# Reshaping a nanobody against a Bacteroidota acyl-CoA thioesterase

The target is an acyl-CoA thioesterase from Bacteroidota, or possibly one domain of it. The site combines a helix running through Glu83, Phe87 and His90 with neighbouring strands that carry Phe46, Phe48 and Trp69.

Target sequence: MDQFASQGIGPILFREELIYHREVRLDEYVSVKIVLTKFNLANARFSFRHDVYKEDDVKAATVNVDGAWLDIKARKLVNIPEEWYVFMQHVPKADDYEEFDAL

Starting nanobody: QVQLQESGGGLVQAGGSLRLSCAASAANLSNFVVGWYRQAPGKERAAAAAANPLGVTSAADSVKGRFTISRDNAKNTVYLQMNSLKPEDTAVYYCAAMDLLTFGPPYWGQGTQVTVSS

The predicted pose of the binder on its target:
């Protein structure tokens, strides 16, 4: 059985901010770096930054994302299960990463 | 439909070694955080080792120095090298992976049994 379906939890996004720095030509190779910028353990809210790079490590775009986790059936925001904590610990972090642990 | 399939489990004597493999299909794991979890009889499933796309790894205190996670992105496969095995390492071992591009719930394999005899 797919454990994802049995958990019924998925991410939702509240805000996306796209910042263009340079043009990207058709068929140009790009790569994406993803870092966690904020995480609040009390309510499992998160922020990510996606940096899109052209050849020669030139940053072309930045996407800032704020979101949280949703119990899909109940349609309520939920904390992530404790067994997922190791994944969050291993998400690459931004230099300005902020972690909040409100009890 | 990302699928993770574990292999390499079995019966091994205490002090022995075993290498688990986790082959992924339908998606490339290069942007995933990957991990090996285990569930011993009567216990909750817990992380044994994890690795991120930048090559940073960790292992639980109970297996540190004995278990090593690695990956071969060309083969889209994650490995767990288990050395100096002990009877308390007996568990079902699960491969798991979280896609950093979608930030969705982790995908889980079906598990492979490892049994360490004394």
């Amino acid at each position: 059985m797919d454990q994802f379906a049995s958990q019924g939890i998925g991410p939702i996004l509240f805000r996306e901010e796209l910042i263009y720095h340079r043009e990207v030509r058709l068929d140009e190779y790009v790569s994406v770096k993803i870092v966690l910028t904020k995480f609040n353990l009390a309510n499992a809210r998160f922020s990510f930054r996606h940096d899109v790079y052209k050849e020669d490590d030139v940053k072309a775009a930045t996407v800032n994302v704020d979101g949280a986790w949703l119990d899909i059936k109940a349609r309520k925001l939920v904390n992530i299960p404790e067994e997922w904590y190791v994944f969050m610990q291993h998400v690459p972090k931004a230099d300005d990463y902020e972690e909040f642990d409100a009890l | 439909q990302v699928q993770l399939q574990e292999s390499g489990g079995g019966l091994v004597q205490a002090g022995g070694s075993l290498r688990l493999s986790c082959a992924a299909s339908a998606a490339n794991l290069s942007n995933f955080v990957v991990g090996w979890y285990r569930q011993a009889p009567g216990k909750e499933r817990a992380a044994a080792a994890a690795a991120n796309p930048l090559g940073v790894t960790s292992a639980a205190d109970s297996v540190k120095g004995r278990f090593t996670i690695s990956r071969d992105n060309a083969k889209n496969t994650v490995y767990l090298q288990m050395n100096s095995l002990k009877p308390e390492d007996t568990a079902v071992y699960y491969c798991a992976a979280m896609d950093l591009l979608t930030f969705g719930p982790p995908y889980w394999g079906q598990g492979t049994q490892v049994t360490v005899s004394s």

Residues are numbered sequentially along each chain, without an antibody numbering scheme. Every structure and outcome here is computed, and none is measured. Each variant is made from the working design, the best so far, and compared with it.

## Phe103→Ser and Gly104→Leu

Would Phe103→Ser and Gly104→Leu, both in CDR3, tighten or loosen the nanobody's predicted hold on the target? They loosen it greatly.

Binder Phe103 nestles among the target's Phe46, Phe48, Trp69 and Met88, while Gly104 only grazes the surface. The variant cannot be placed reliably. Serine probably leaves that oily pocket empty, though leucine may contribute too.

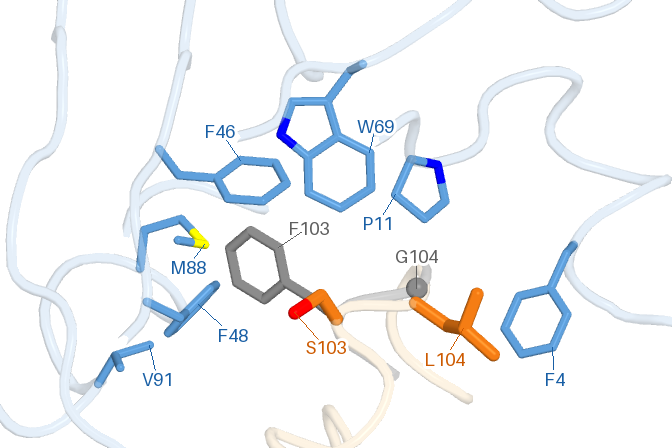
Phe103→Ser and Gly104→Leu near target Phe46, Phe48 and Trp69, with old side chains gray, new ones orange and target residues blue. Here and below, any dashes link polar atoms that lie close in one sampled model; the text counts only contacts that most of the models share.

## Phe103→Gln and Pro105→Leu

Do Phe103→Gln and Pro105→Leu increase predicted binding, decrease it or leave it unchanged? They decrease it sharply.

Gln103 hydrogen-bonds to target His50 but gives up Trp69 and Met88. Leu105 trades the target's Phe4 and Trp84 for Trp69. A polar group in the pocket or a less rigid loop could be responsible.

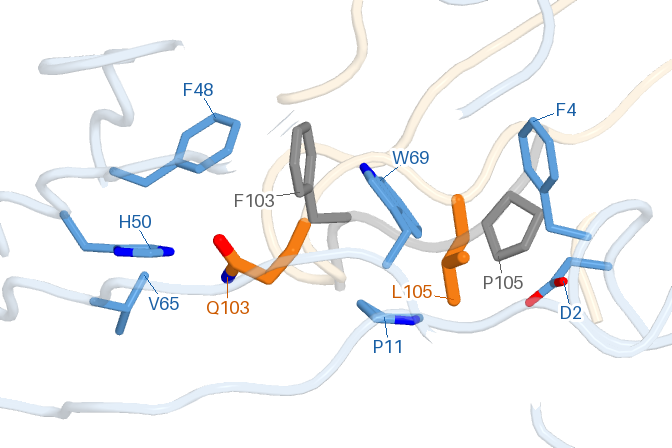
Phe103→Gln and Pro105→Leu near target Phe4, Phe48, His50 and Trp69.

## Gly104→Ile

What happens to modelled affinity with Gly104→Ile alone? It falls.

Glycine brushes target Pro11 and Trp69, whereas isoleucine finds no stable contact. Its branched side chain may constrain the loop while offering nothing in return.

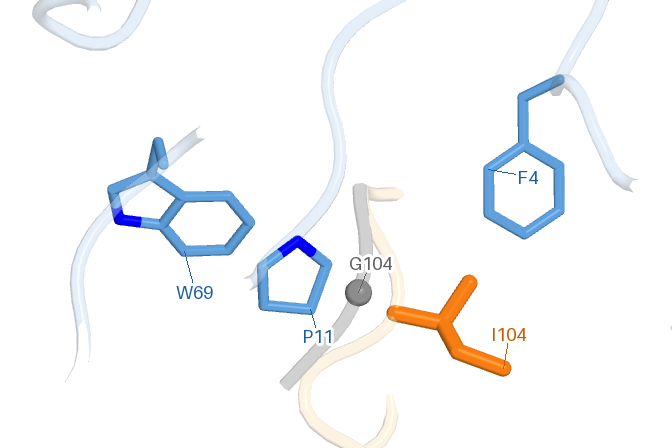
Gly104→Ile beside target Phe4, Pro11 and Trp69.

## Gly35→Trp, Leu54→Trp and Thr102→Leu

Would Gly35→Trp, Leu54→Trp and Thr102→Leu, one in each CDR, help or hurt? They are predicted to hurt badly.

Originally, Leu54 rests on target Pro92, while Gly35 and Thr102 skim the target's Phe87 and Pro11 respectively. No dependable binding position emerges afterwards. Crowding is plausible, but its source is unclear.

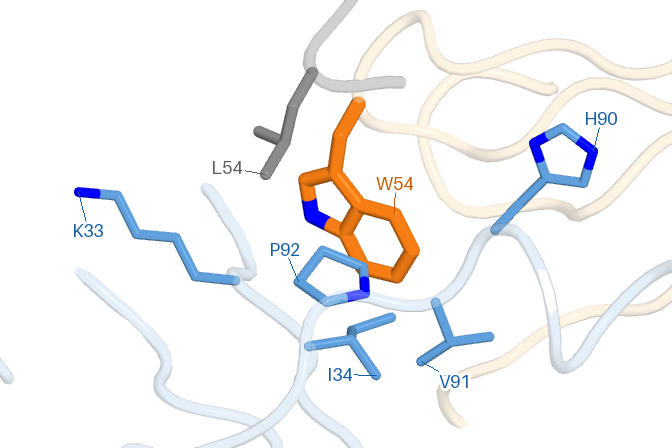
Leu54→Trp near target Lys33, Ile34 and Pro92.

## Ser58→Pro, Leu100→Arg and Pro106→Tyr

Is predicted binding higher, lower or the same with Ser58→Pro, Leu100→Arg and Pro106→Tyr? Much lower.

Ser58 in CDR2 hydrogen-bonds to target His90. In CDR3, Leu100 covers the target's Val91 and Pro92, and Pro106 its Trp84 and Phe87. Removing a hydroxyl, adding charge and enlarging a ring together leave the docking uncertain.

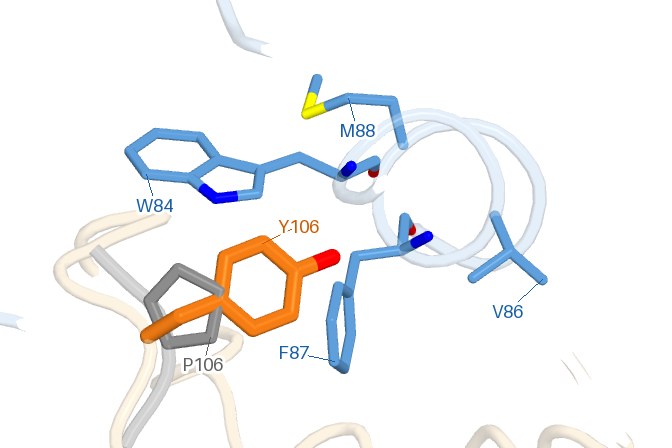
Pro106→Tyr near target Trp84 and Phe87, with the variant overlaid on the earlier design's pose.

## Ala50→Ile and Pro105→Phe

How does computed affinity respond to Ala50→Ile and Pro105→Phe? It drops steeply.

In CDR2, Ile50 extends alanine's contact with target His90 to Val86 and Phe87. In CDR3, Phe105 keeps proline's target partners, Phe4 and Trp84. Binder Asn52 stops packing against His90, but other contacts appear, so the contacts do not explain a loss this large.

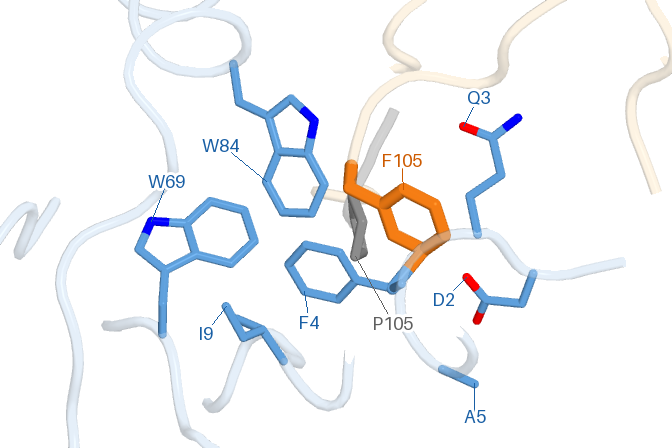
Pro105→Phe near target Phe4, Trp69 and Trp84.

## Val33→Ile and Met98→Phe

Would Val33→Ile in CDR1 and Met98→Phe in CDR3 give a stronger or weaker binder? A stronger one, by prediction.

Ile33 keeps target Phe87 and His90 and adds Val91. Phe98 keeps target Phe87 and adds Met88. Both seem to cover the helix more fully, though their contributions cannot be separated. This becomes the working design.

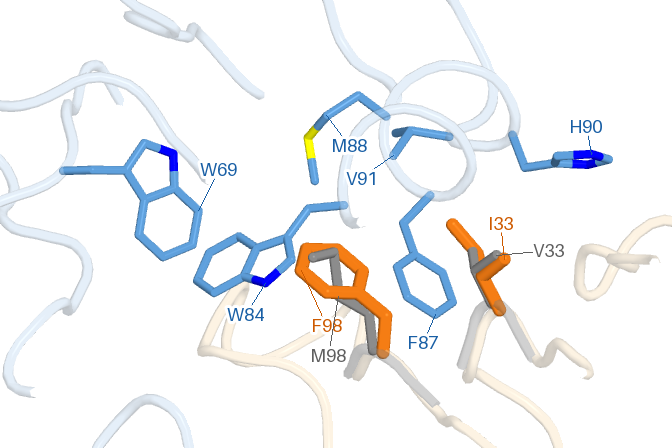
Val33→Ile and Met98→Phe against target Phe87, Met88, His90 and Val91.

## Ile33→Asn, Gly35→Ala and Phe103→His

Do Ile33→Asn, Gly35→Ala and Phe103→His raise, lower or preserve expected binding? They lower it greatly.

The model finds no convincing arrangement. Binder Ile33, against the target helix, and Phe103, in the pocket, both turn polar, which probably suits these greasy surfaces poorly. Alanine also adds bulk near target Phe87.

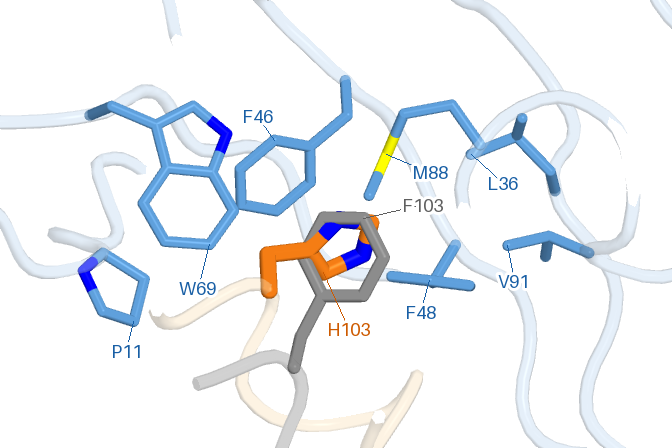
Phe103→His near target Phe46, Phe48 and Trp69, with the variant overlaid on the earlier design's pose.

## Ala97→Phe, Phe103→Leu and Gly104→Gln

What do Ala97→Phe, Phe103→Leu and Gly104→Gln, all in CDR3, do to predicted affinity? It rises.

Leu103 retains target Phe46, Phe48 and Trp69, exchanging Met88 for Pro11. Phe97 has no lasting target contact, and Gln104 only brushes Pro11. Elsewhere, binder Asn31 gains a hydrogen bond to the backbone of target Val32 and packs against Ile34. The nanobody may be seated better overall, but no single change can take credit. All three join the working design.

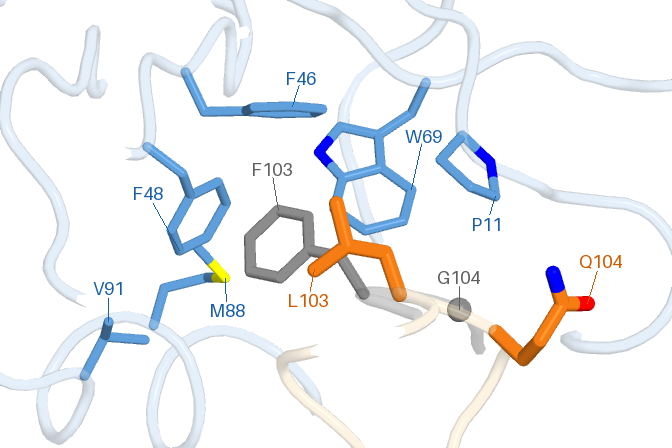
Phe103→Leu and Gly104→Gln near target Pro11, Phe46, Phe48 and Trp69.

## Ala50→Pro

Would Ala50→Pro improve or worsen modelled binding? It worsens it considerably.

Proline still touches target His90, but binder Asn52 and Ser58 stop packing against that residue, and framework Arg45 loses its salt bridge to target Glu83. Proline may distort the strand that positions them.

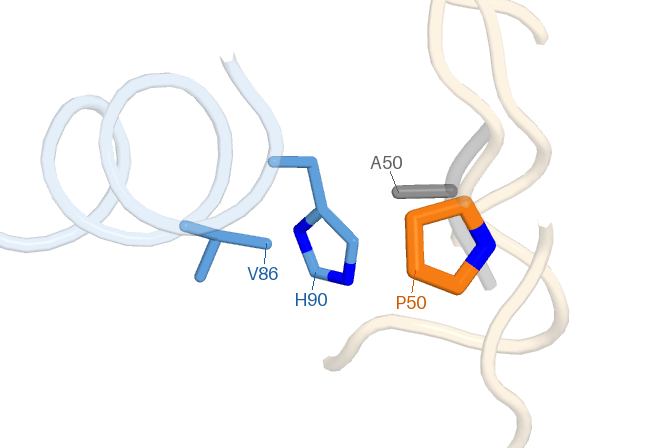
Ala50→Pro beside target Val86 and His90.

## Phe98→Ile

Does Phe98→Ile increase, decrease or maintain predicted binding? It causes a large decrease.

In the working design, Phe98 spans target Trp69, Phe87 and Met88. Isoleucine reaches only Phe87, and binder Tyr37, Arg45 and Pro106 each lose a helix contact. Hydrophobicity alone seems insufficient without the ring's reach.

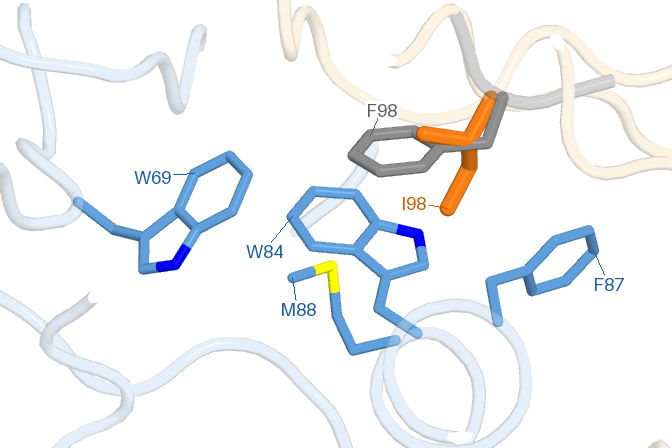
Phe98→Ile near target Trp69, Phe87 and Met88.

## Leu103→Tyr

Where does computed affinity go with Leu103→Tyr? Down.

Tyrosine hydrogen-bonds to target His50 and reaches Leu13 and Val65, but abandons Phe46 and Trp69. Binder Asn31 also loses its bond to the target backbone. The new hydrogen bond apparently cannot repay the displaced packing.

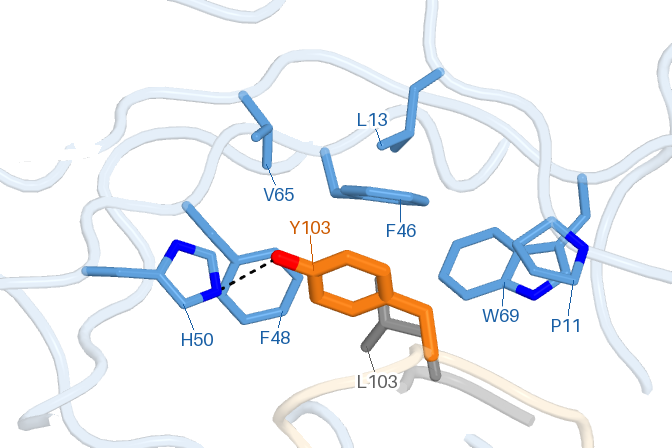
Leu103→Tyr among target Phe46, Phe48, His50 and Trp69.

## Leu100→Ile and Pro105→Leu

Would Leu100→Ile with Pro105→Leu strengthen or weaken predicted binding? The pair weakens it severely.

Ile100 keeps target Ile34 but loses Val91, while Leu105 keeps target Trp84 and adds Ile9. Binder Asn31 loses its hold on the target, suggesting that one or both changes shift the fit.

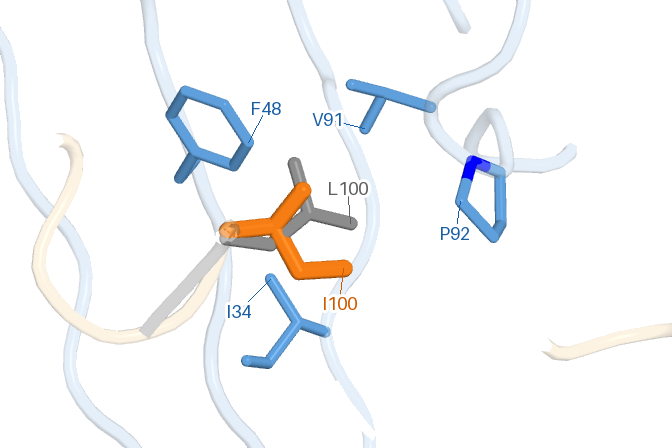
Leu100→Ile near target Ile34, Val91 and Pro92.

## Phe98→Ser

Is expected binding stronger, weaker or unchanged with Phe98→Ser? Far weaker.

The ring that bridges target Trp69, Phe87 and Met88 is gone, and no reliable complex is modelled. As with isoleucine, a smaller side chain probably leaves a gap here.

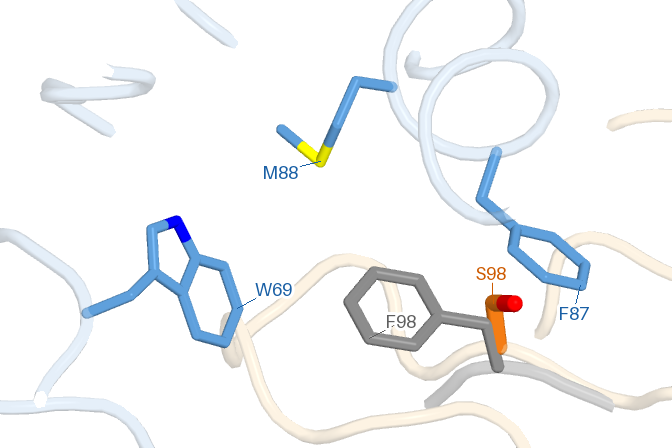
Phe98→Ser near target Trp69, Phe87 and Met88, with the variant overlaid on the earlier design's pose.

## Ile33→Phe, Ala96→Leu and Leu100→Trp

What becomes of predicted affinity with Ile33→Phe, Ala96→Leu and Leu100→Trp? It plunges.

Ile33 and Ala96 already meet target Phe87, and Leu100 meets target Ile34 and Val91. With all three enlarged, the nanobody's placement becomes uncertain, perhaps because the interface is overfilled.

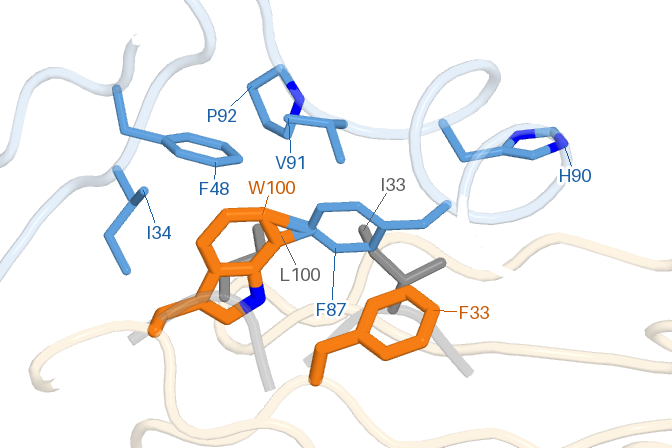
Leu100→Trp and Ile33→Phe near target Ile34, Phe87, His90 and Val91.

## Leu54→Asp

Would Leu54→Asp in CDR2 leave the binder better or worse? Better, the model predicts.

Aspartate swaps leucine's packing on target Pro92 for a salt bridge with target Lys33, and this charge pairing likely drives the gain. Binder Leu103 also gains a backbone hydrogen bond to target Trp69, although binder Phe98 no longer touches that residue. The change is kept.

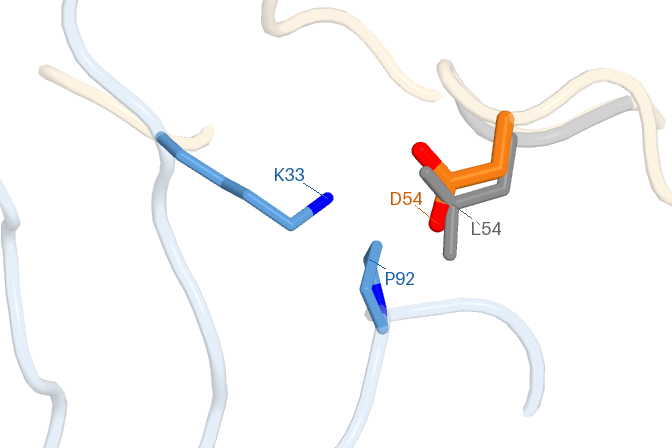
Leu54→Asp beside target Lys33 and Pro92.

## The resulting nanobody

The best design carries Val33→Ile, Leu54→Asp, Ala97→Phe, Met98→Phe, Phe103→Leu and Gly104→Gln. It is predicted to bind far better than the starting nanobody, with a confidently modelled interface.

Final sequence: QVQLQESGGGLVQAGGSLRLSCAASAANLSNFIVGWYRQAPGKERAAAAAANPDGVTSAADSVKGRFTISRDNAKNTVYLQMNSLKPEDTAVYYCAFFDLLTLQPPYWGQGTQVTVSS

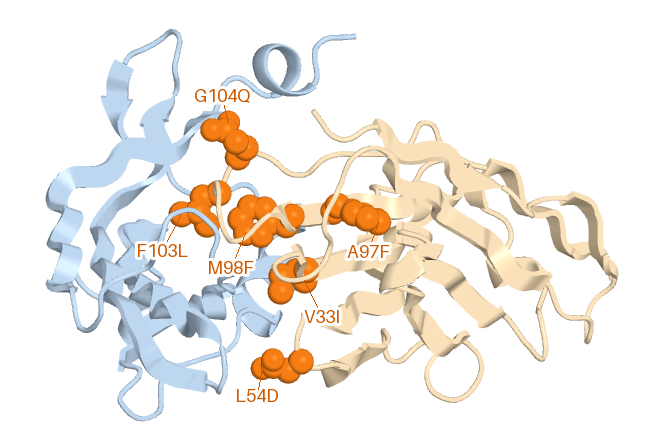
The final complex, with the target pale blue, the binder pale orange and side chains that differ from the start as orange spheres.

## What this target wants

The predictions favor close hydrophobic cover of the target helix around Phe87. Binder position 98 does best with an aromatic ring, supported by isoleucine at 33. Position 103 suits a nonpolar side chain, leucine in the best design, against target Phe46, Phe48 and Trp69. Leu100 and Leu101 cover target Ile34, and Pro105 and Pro106 lie against target Trp84.

Around that core, the favored pattern is polar: an acid at binder position 54 for target Lys33, Arg45 and Tyr37 for target Glu83, Asn52 and Ser58 for target His90, and Asn31 for the backbone of target Val32.

The predictions argue against shrinking Phe98, or placing proline at 50, isoleucine at 104 or tyrosine at 103. Other polar residues at 103, replacements for Pro105 and several enlargements at once also fare poorly, though these are tested only in combination.